# Fitting a nanobody to a bacterial phosphatase

How can a binder grip a surface that mixes charged side chains, oily patches and exposed backbone? Covering polar groups costs them their water, so the binder must offer something in return. Here the target is bacterial D,D-heptose 1,7-bisphosphate phosphatase, and the site spans helices, strands and loops.

Target: MSGIPAVFIDRDGTLSEEIGYVNHVSRFKLLEKSAAAIKKLNEANVPAVLVTNQAGVARGYFPERLIADVHVRMNELLAAGGAKLDGIYYCPHHPTAGEPPYRMDCDCRKPKTGLIDRAAAEMGLDAARSYMIGDKLSDVALAKRAGCAAGILVLTGYGRGDWEFNREREGVEPDFIAEDLLEAVDWLLKDLASRA

Starting nanobody: QVQLVESGGGLVQAGGSLRLSCAASGSISSYNVMGWYRQAPGKERELVAAITGSGKTGYADSVKGRFTISRDNAKNTVYLQMNSLKPEDTAVYYCNFYVFRPRKYTIIPIDYWGKGTPVTVSS

A model of the two together, with the target as the first chain:
């Protein structure tokens, strides 16, 4: 049975401010338009699924339980704006940094597809009909590797610098380049409707 | 299993007040957002008010200044004080607990809904 389309969304630099490592809940802040963007997905009945690398755990910058606390804060901020995420997936690993069990060459660290694969299996999603949005060209690479309908680069966070200076090195082309998450969502909802 | 039980609805004249309450039976994760939604006949269910675990609130524009949401975490109960009621507020009011359950490398959001309590505001 085929799954439903969804939108996979990076956290840092896409949904929230990019500050390097969020090592305390007080440092987490949504970008200005993020709740509005997620609310549009909610209103369209399209699952909004967060997929994020959190290698700070492996690097020893903060404990894994901080990720849960930050994500509770994130969900509180979204809910205050009338928005709800439908799924939240993270990878706490790094292949060479830190100590076991977090030092690991895992399947889930982006641009490997494990976070998308897990979400699709658990939530009944079809990656081929789905979109990936992130602020790095490696998020666009993830979209291609997972066989997504489109990979979208946002110019918040690292996106403007990545597009300007790293596109030849990365060797991937976004299907759309958006100023922010809200523009990305507006575009993809039109694209999704055109495929019906 | 979690069940939500609303109370406090009824018939009231325009300009009047009602206080809705909703209590959860069973164990609820501390990671939640509590809220009230309403559905008038022939209309879609809409958010009225929400309150986070830290106490931050959000309101629909149509109720700002008239309705106040609050929560009692010890009793797993959410309240909606509705003042200056208008006939347009007539609806079935549903409480919602939006709960976040941590799992290995994921957080699973779960919605719990009450069965609803009718509110009728007569002109």
């Amino acid at each position: 049975m085929s799954g439903i389309p969804a939108v996979f969304i990076d956290r840092d630099g896409t949904l929230s401010e990019e500050i390097g490592y969020v090592n305390h809940v007080s440092r987490f802040k949504l970008l200005e338009k993020s709740a509005a963007a997620i609310k549009k997905l909610n209103e369209a009945n399209v699952p909004a699924v967060l997929v994020t690398n959190q290698a700070g755990v492996a690097r020893g910058y903060f404990p894994e339980r901080l990720i849960a606390d930050v994500h509770v804060r994130m969900n509180e901020l979204l809910a205050a704006g009338g928005a709800k995420l439908d799924g939240i997936y993270y990878c706490p690993h790094h292949p060479t940094a830190g100590e076991p069990p977090y030092r690991m060459d895992c399947d889930c660290r982006k641009p490997k597809t494990g976070l998308i694969d897990r979400a699709a299996a658990e939530m009944g999603l079809d990656a081929a009909r789905s979109y990936m949005i992130g602020d790095k060209l490696s998020d666009v690479a993830l979209a291609k590797r997972a066989g997504c309908a489109a990979g979208i680069l946002v110019l918040t966070g690292y996106g403007r610098g990545d597009w300007e200076f790293n596109r030849e090195r990365e060797g991937v082309e976004p299907d759309f380049i958006a100023e922010d998450l809200l523009e990305a969502v507006d575009w993809l909802l039109k694209d999704l409707a055109s495929r019906a | 299993q979690v069940q939500l039980v609303e109370s406090g609805g009824g018939l009231v004249q325009a300009g009047g007040s009602l206080r809705l309450s909703c209590a959860a039976s069973g164990s609820i994760s501390s990671y939640n957002v509590m809220g009230w939604y309403r559905q008038a006949p022939g209309k879609e269910r809409e958010l009225v008010a929400a309150i986070t675990g830290s106490g931050k609130t959000g309101y629909a524009d149509s109720v700002k200044g008239r309705f106040t949401i609050s929560r009692d975490n010890a009793k797993n109960t959410v309240y909606l004080q509705m003042n200056s009621l208008k006939p347009e507020d007539t609806a079935v009011y549903y409480c919602n607990f939006y709960v976040f359950r941590p799992r290995k490398y994921t957080i699973i959001p779960i919605d719990y809904w009450g069965k609803g309590t009718p509110v009728t505001v007569s002109s």

All structures and outcomes here are model predictions, untested by experiment. Numbering is sequential along each chain, not by an antibody scheme. Changes are always in the nanobody, and each variant is compared with the working design from which it is made.

## CDR3 beside the target's helix and strand

Ile107 touches target Ala68, His71 and Ile88, and hydrogen-bonds backbone to backbone with Ile88. Is I107Y tolerated without loss of affinity?

Result: No, a large loss is predicted. No reliable bound arrangement emerges, perhaps because the ring is too bulky for this space.

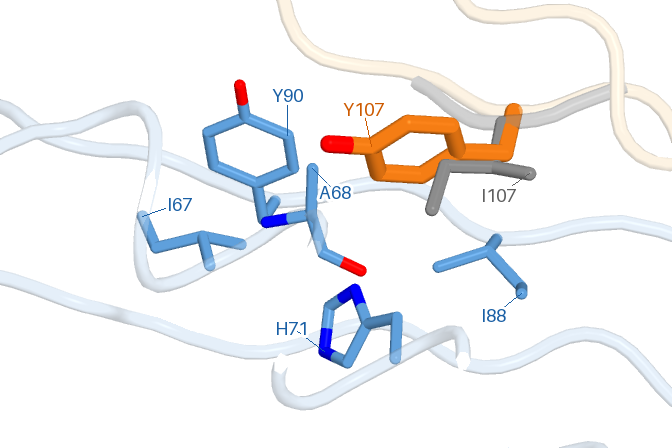
I107Y near target Ala68, His71 and Ile88, with the old side chain gray, the new one orange and target residues blue. Throughout, dashed lines are the polar contacts of just the one model drawn; the description keeps to bonds found in a majority of the models.

Phe100 rests against target Asn75. Would F100I hurt binding?

Result: Yes, it is predicted to hurt. The binder's placement becomes uncertain; a branched side chain may cover Asn75 less well than a flat ring.

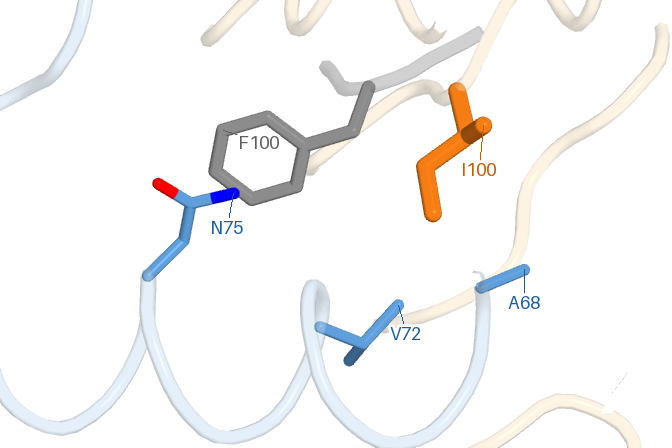
F100I near target Ala68, Val72 and Asn75.

If we instead introduce F100Y at that Asn75 contact, should we expect improvement?

Result: Yes, improvement is expected, and this becomes the working design. Tyr100 still meets Asn75, while binder Tyr31, Asn96 and Tyr98 lose interactions. A hydroxyl may suit the polar surroundings, but the contacts do not explain the gain.

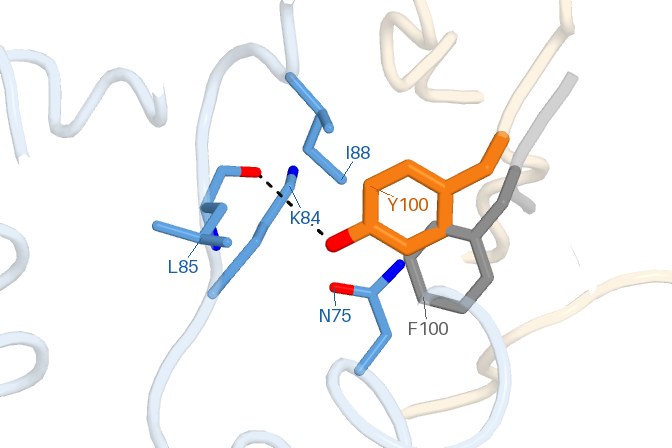
F100Y near target Asn75, Lys84, Leu85 and Ile88.

## CDR3 and the neighbouring loops

Gly53 in CDR2 has no lasting contact. In CDR3, Thr106 hydrogen-bonds to the target's Ile88 backbone and touches Tyr89 and Arg118, while Ile108 grazes Asp86, Tyr89 and Glu122. Does G53R/T106A/I108R strengthen binding?

Result: Yes, predicted binding strengthens greatly, and all three changes carry forward. Arg53 finds no stable partner, Ala106 keeps only Tyr89, and Arg108 lies against Tyr89 and Met123. Binder Tyr59 and Asp61 also engage target Lys39. Arginine's reach and charge may suit this acidic neighbourhood, but no single change can be credited.

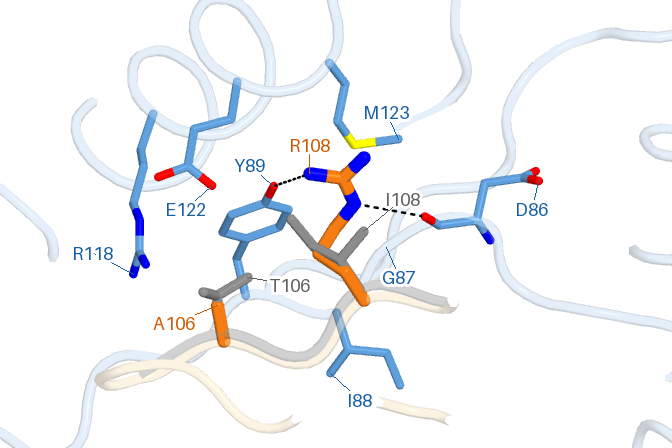
T106A/I108R near target Asp86, Tyr89, Arg118, Glu122 and Met123.

Val33 in CDR1 now has no persistent target contact. Is V33T tolerated?

Result: No, predicted affinity falls. Thr33 merely brushes target Ala79, so its hydroxyl may lack a partner, though the contacts reveal little.

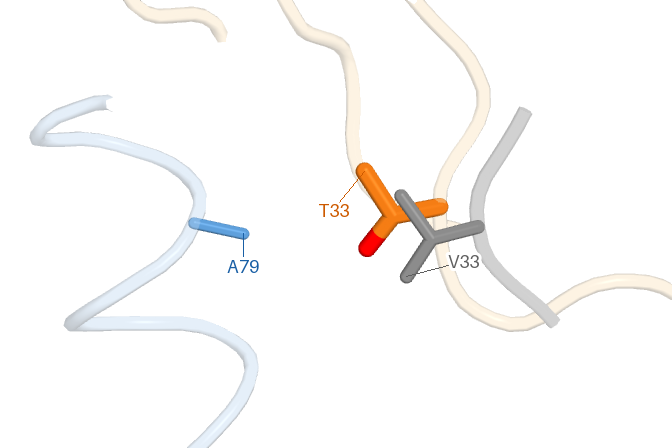
V33T beside target Ala79.

Ile107 still touches target His71 and Ile88. Would I107E hurt binding?

Result: No, it should help, and the change joins the working design. Glu107 keeps both contacts and the backbone pairing, and adds a hydrogen bond to His71. Binder Tyr100 reaches Ile88, although the Lys39 contacts disappear. Glutamate plausibly succeeds by offering an acceptor on a slim stem.

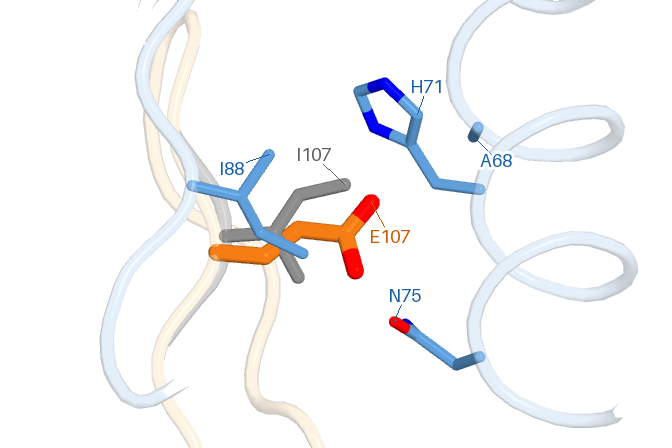
I107E near target Ala68, His71, Asn75 and Ile88.

## The aromatic residues of CDR3

Tyr100 touches target Asn75 and Ile88 and now hydrogen-bonds to the Leu85 backbone. Tyr105 lies against target Glu64, Tyr90, Pro92 and His93, pairing backbones with Tyr90. Arg108 meets target Met123. Should we expect Y100T/Y105E/R108I to improve the binder?

Result: No, expect a steep decline. Thr100 and Ile108 make only glancing contacts. Glu105 keeps the backbone pairing and hydrogen-bonds to His93, but sits near the negative Glu64. Lost packing and repulsion probably both contribute.

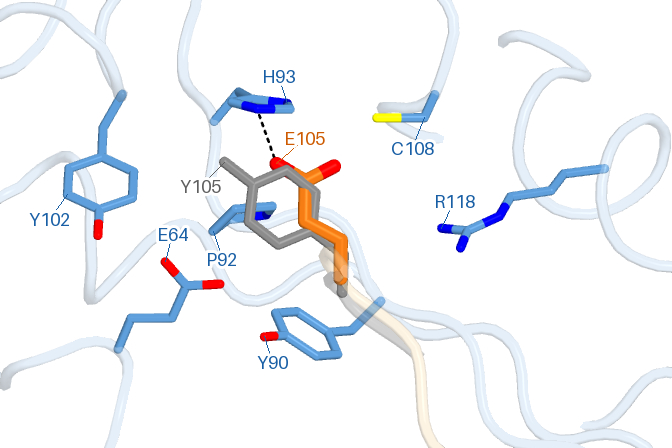
Y105E near target Glu64, Tyr90, Pro92 and His93.

Tyr98 leans on target Lys84, Tyr100 bridges Asn75, Leu85 and Ile88, and the Lys104 backbone hydrogen-bonds to target Arg118. Does Y98L/Y100F/K104F strengthen binding?

Result: No, predicted binding is much weaker, with no dependable complex. Losing the Tyr100 hydroxyl may matter, but the three effects cannot be separated.

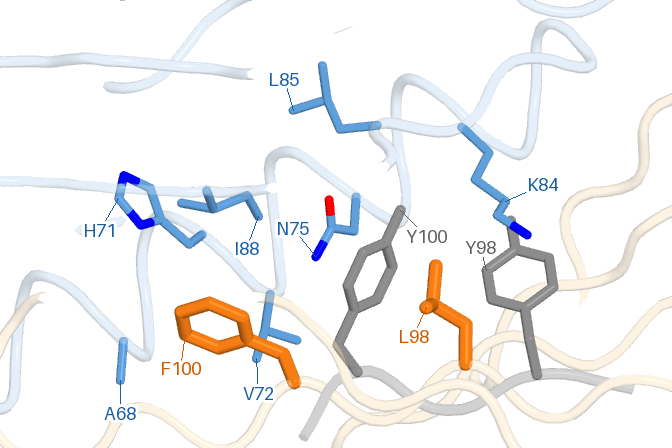
Y98L/Y100F near target Asn75, Lys84, Leu85 and Ile88.

Tyr105 spans target Glu64, Tyr90, Pro92 and His93. Is Y105G tolerated?

Result: No, predicted affinity drops sharply, and the model cannot place the binder with confidence. Glycine removes the ring and loosens the backbone, likely undoing an anchor.

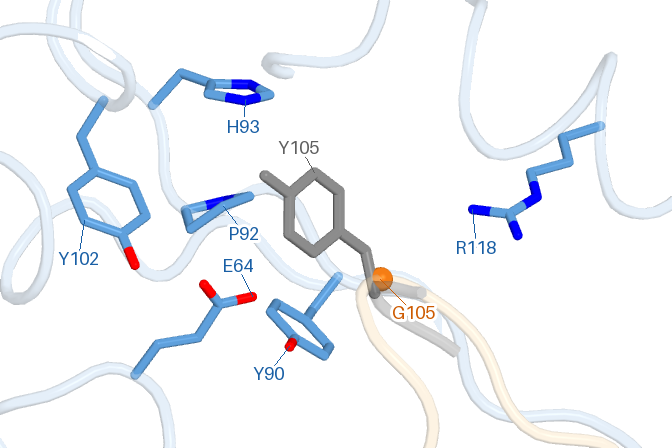
Y105G near target Glu64, Tyr90, Pro92 and His93.

## CDR2 and the target's helix

Lys56 sits near target Arg73, two positive charges together. Would K56L hurt binding?

Result: Yes, it is predicted to hurt badly. Leu56 settles against target Leu77 and Ala80, and other contacts appear, but Tyr100 loses Leu85 and Ile88, and Lys104 loses Arg118. The new packing may draw CDR3 out of position, outweighing any relief from repulsion.

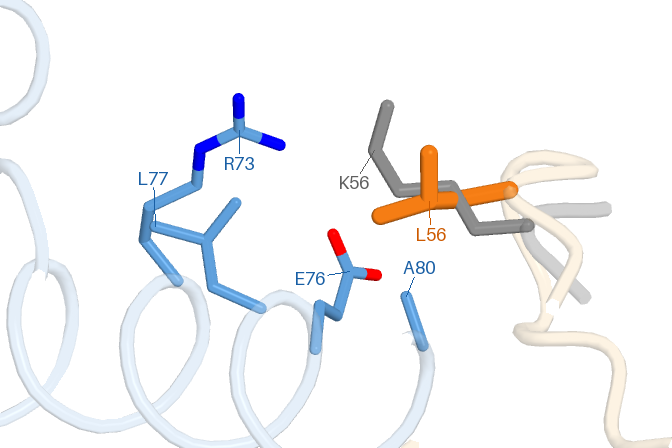
K56L near target Arg73, Glu76, Leu77 and Ala80.

Thr52 touches and hydrogen-bonds to target Glu76, Tyr59 has no regular partner, and Tyr100 bonds to the target's Leu85 backbone. If we introduce T52S/Y59W/Y100F, should we expect improvement?

Result: No, expect a decline. Ser52 touches Glu76 without the hydrogen bond, Trp59 skims Ala80, and Phe100 meets Val72 and Asn75. The binder shifts, and Tyr105 loses Glu64 and His93. The missing hydrogen bonds may have held it in register.

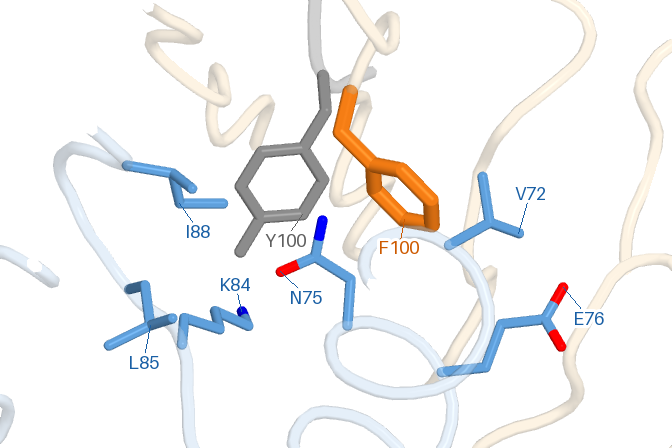
Y100F near target Val72, Asn75, Leu85 and Ile88.

## Across CDR2 and CDR3

Ser54 hydrogen-bonds to target Glu76, Tyr105 covers the target patch around Pro92, and Asp111 forms a salt bridge with target Lys84. Does S54D/Y105Q/D111E strengthen binding?

Result: No, binding is predicted to weaken greatly, and no trustworthy arrangement appears. Asp54 could repel Glu76, and Gln105 lacks the ring; either might contribute.

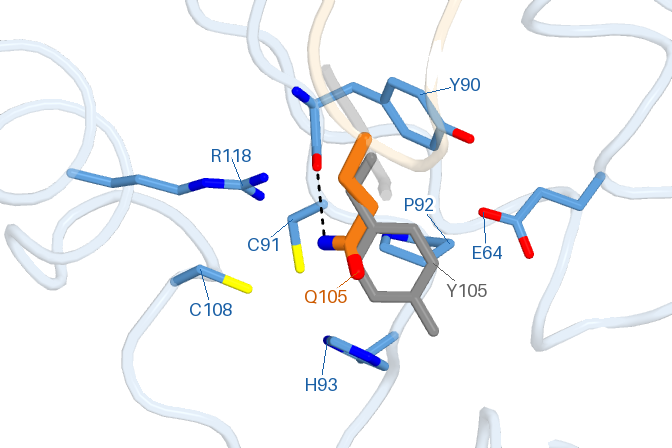
Y105Q near target Glu64, Tyr90, Pro92 and His93.

Tyr59 lacks a consistent contact, Tyr98 meets target Lys84, and Tyr105 occupies its patch around target Pro92. Is Y59W/Y98K/Y105R tolerated?

Result: No, a severe loss is predicted, leaving the binding geometry unresolved. Two contacting rings are gone, and Lys98 could repel Lys84.

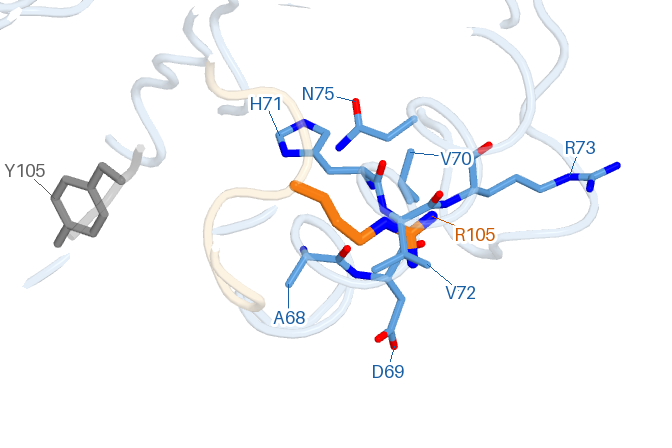
Y105R, overlaid on the working design's pose, with target Ala68, His71, Val72 and Asn75.

Tyr98 touches target Lys84, Glu107 bonds to His71 and Ile88, and Pro109 rests on Lys84 and Asp86. Would Y98L/E107L/P109L hurt binding?

Result: Yes, it is predicted to hurt. Leu98 keeps Lys84, and Leu109 spreads along target Leu85 to Ile88, pairing backbones with Asp86. However, Leu107 loses His71, and binder Ser54 and Tyr100 lose their hydrogen bonds. Extra packing apparently cannot replace these polar interactions.

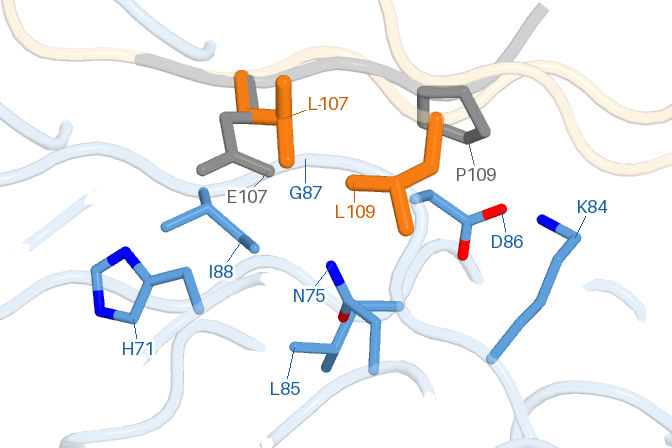
E107L/P109L near target His71, Leu85, Asp86 and Ile88.

Thr52 bonds to target Glu76, Tyr98 touches Lys84, and Glu107 bonds to His71. Should we expect T52S/Y98R/E107D to improve the binder?

Result: No, expect a large decline, with no credible bound position. Aspartate may be too short to reach His71, and Arg98 may repel Lys84, but neither is tested alone.

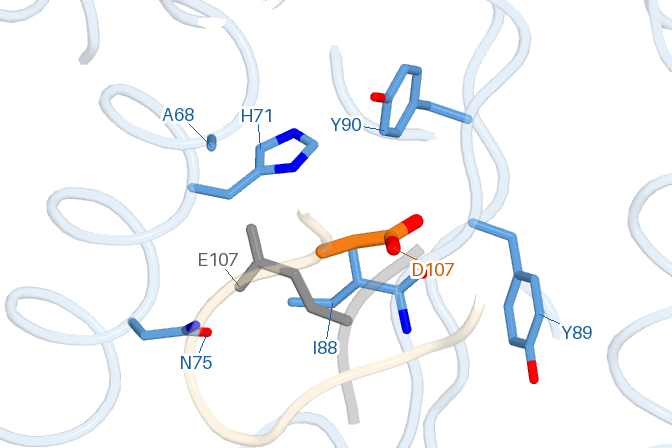
E107D near target Ala68, His71, Asn75 and Ile88.

## What this target wants

The best design overall carries G53R/F100Y/T106A/I107E/I108R. It is predicted to bind far better than the start, with a confidently modelled interface.

Final nanobody: QVQLVESGGGLVQAGGSLRLSCAASGSISSYNVMGWYRQAPGKERELVAAITRSGKTGYADSVKGRFTISRDNAKNTVYLQMNSLKPEDTAVYYCNFYVYRPRKYAERPIDYWGKGTPVTVSS

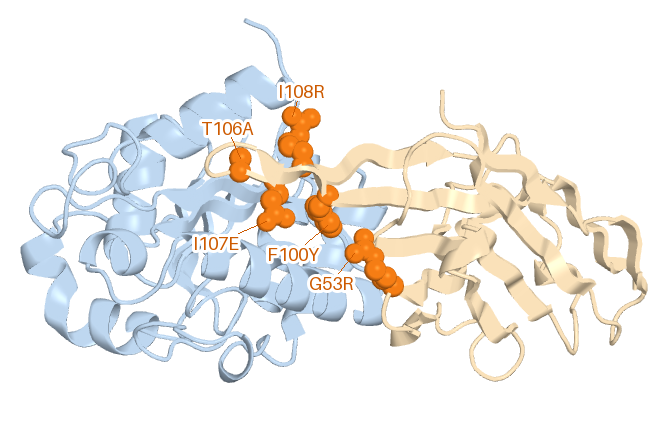
The final complex, with the target pale blue, the binder pale orange and changed side chains as orange spheres.

The predictions favor a CDR3 that pairs backbones with target Ile88 and Tyr90. They favor tyrosine at binder position 105 to cover the Pro92 patch, tyrosine at 100 to meet Asn75 and the Leu85 backbone, and glutamate at 107 to reach His71. Arg53, Ala106 and Arg108 are supported only as a group.

Around this core, the modelled interface uses binder Thr52 and Ser54 as hydrogen-bond donors to target Glu76, and binder Tyr98 and Asp111 to hold target Lys84. The predictions disfavor a bulky ring at 107, losing the ring at 100 or 105, threonine at 33, and leucine at 56, even though it removes an apparent charge conflict.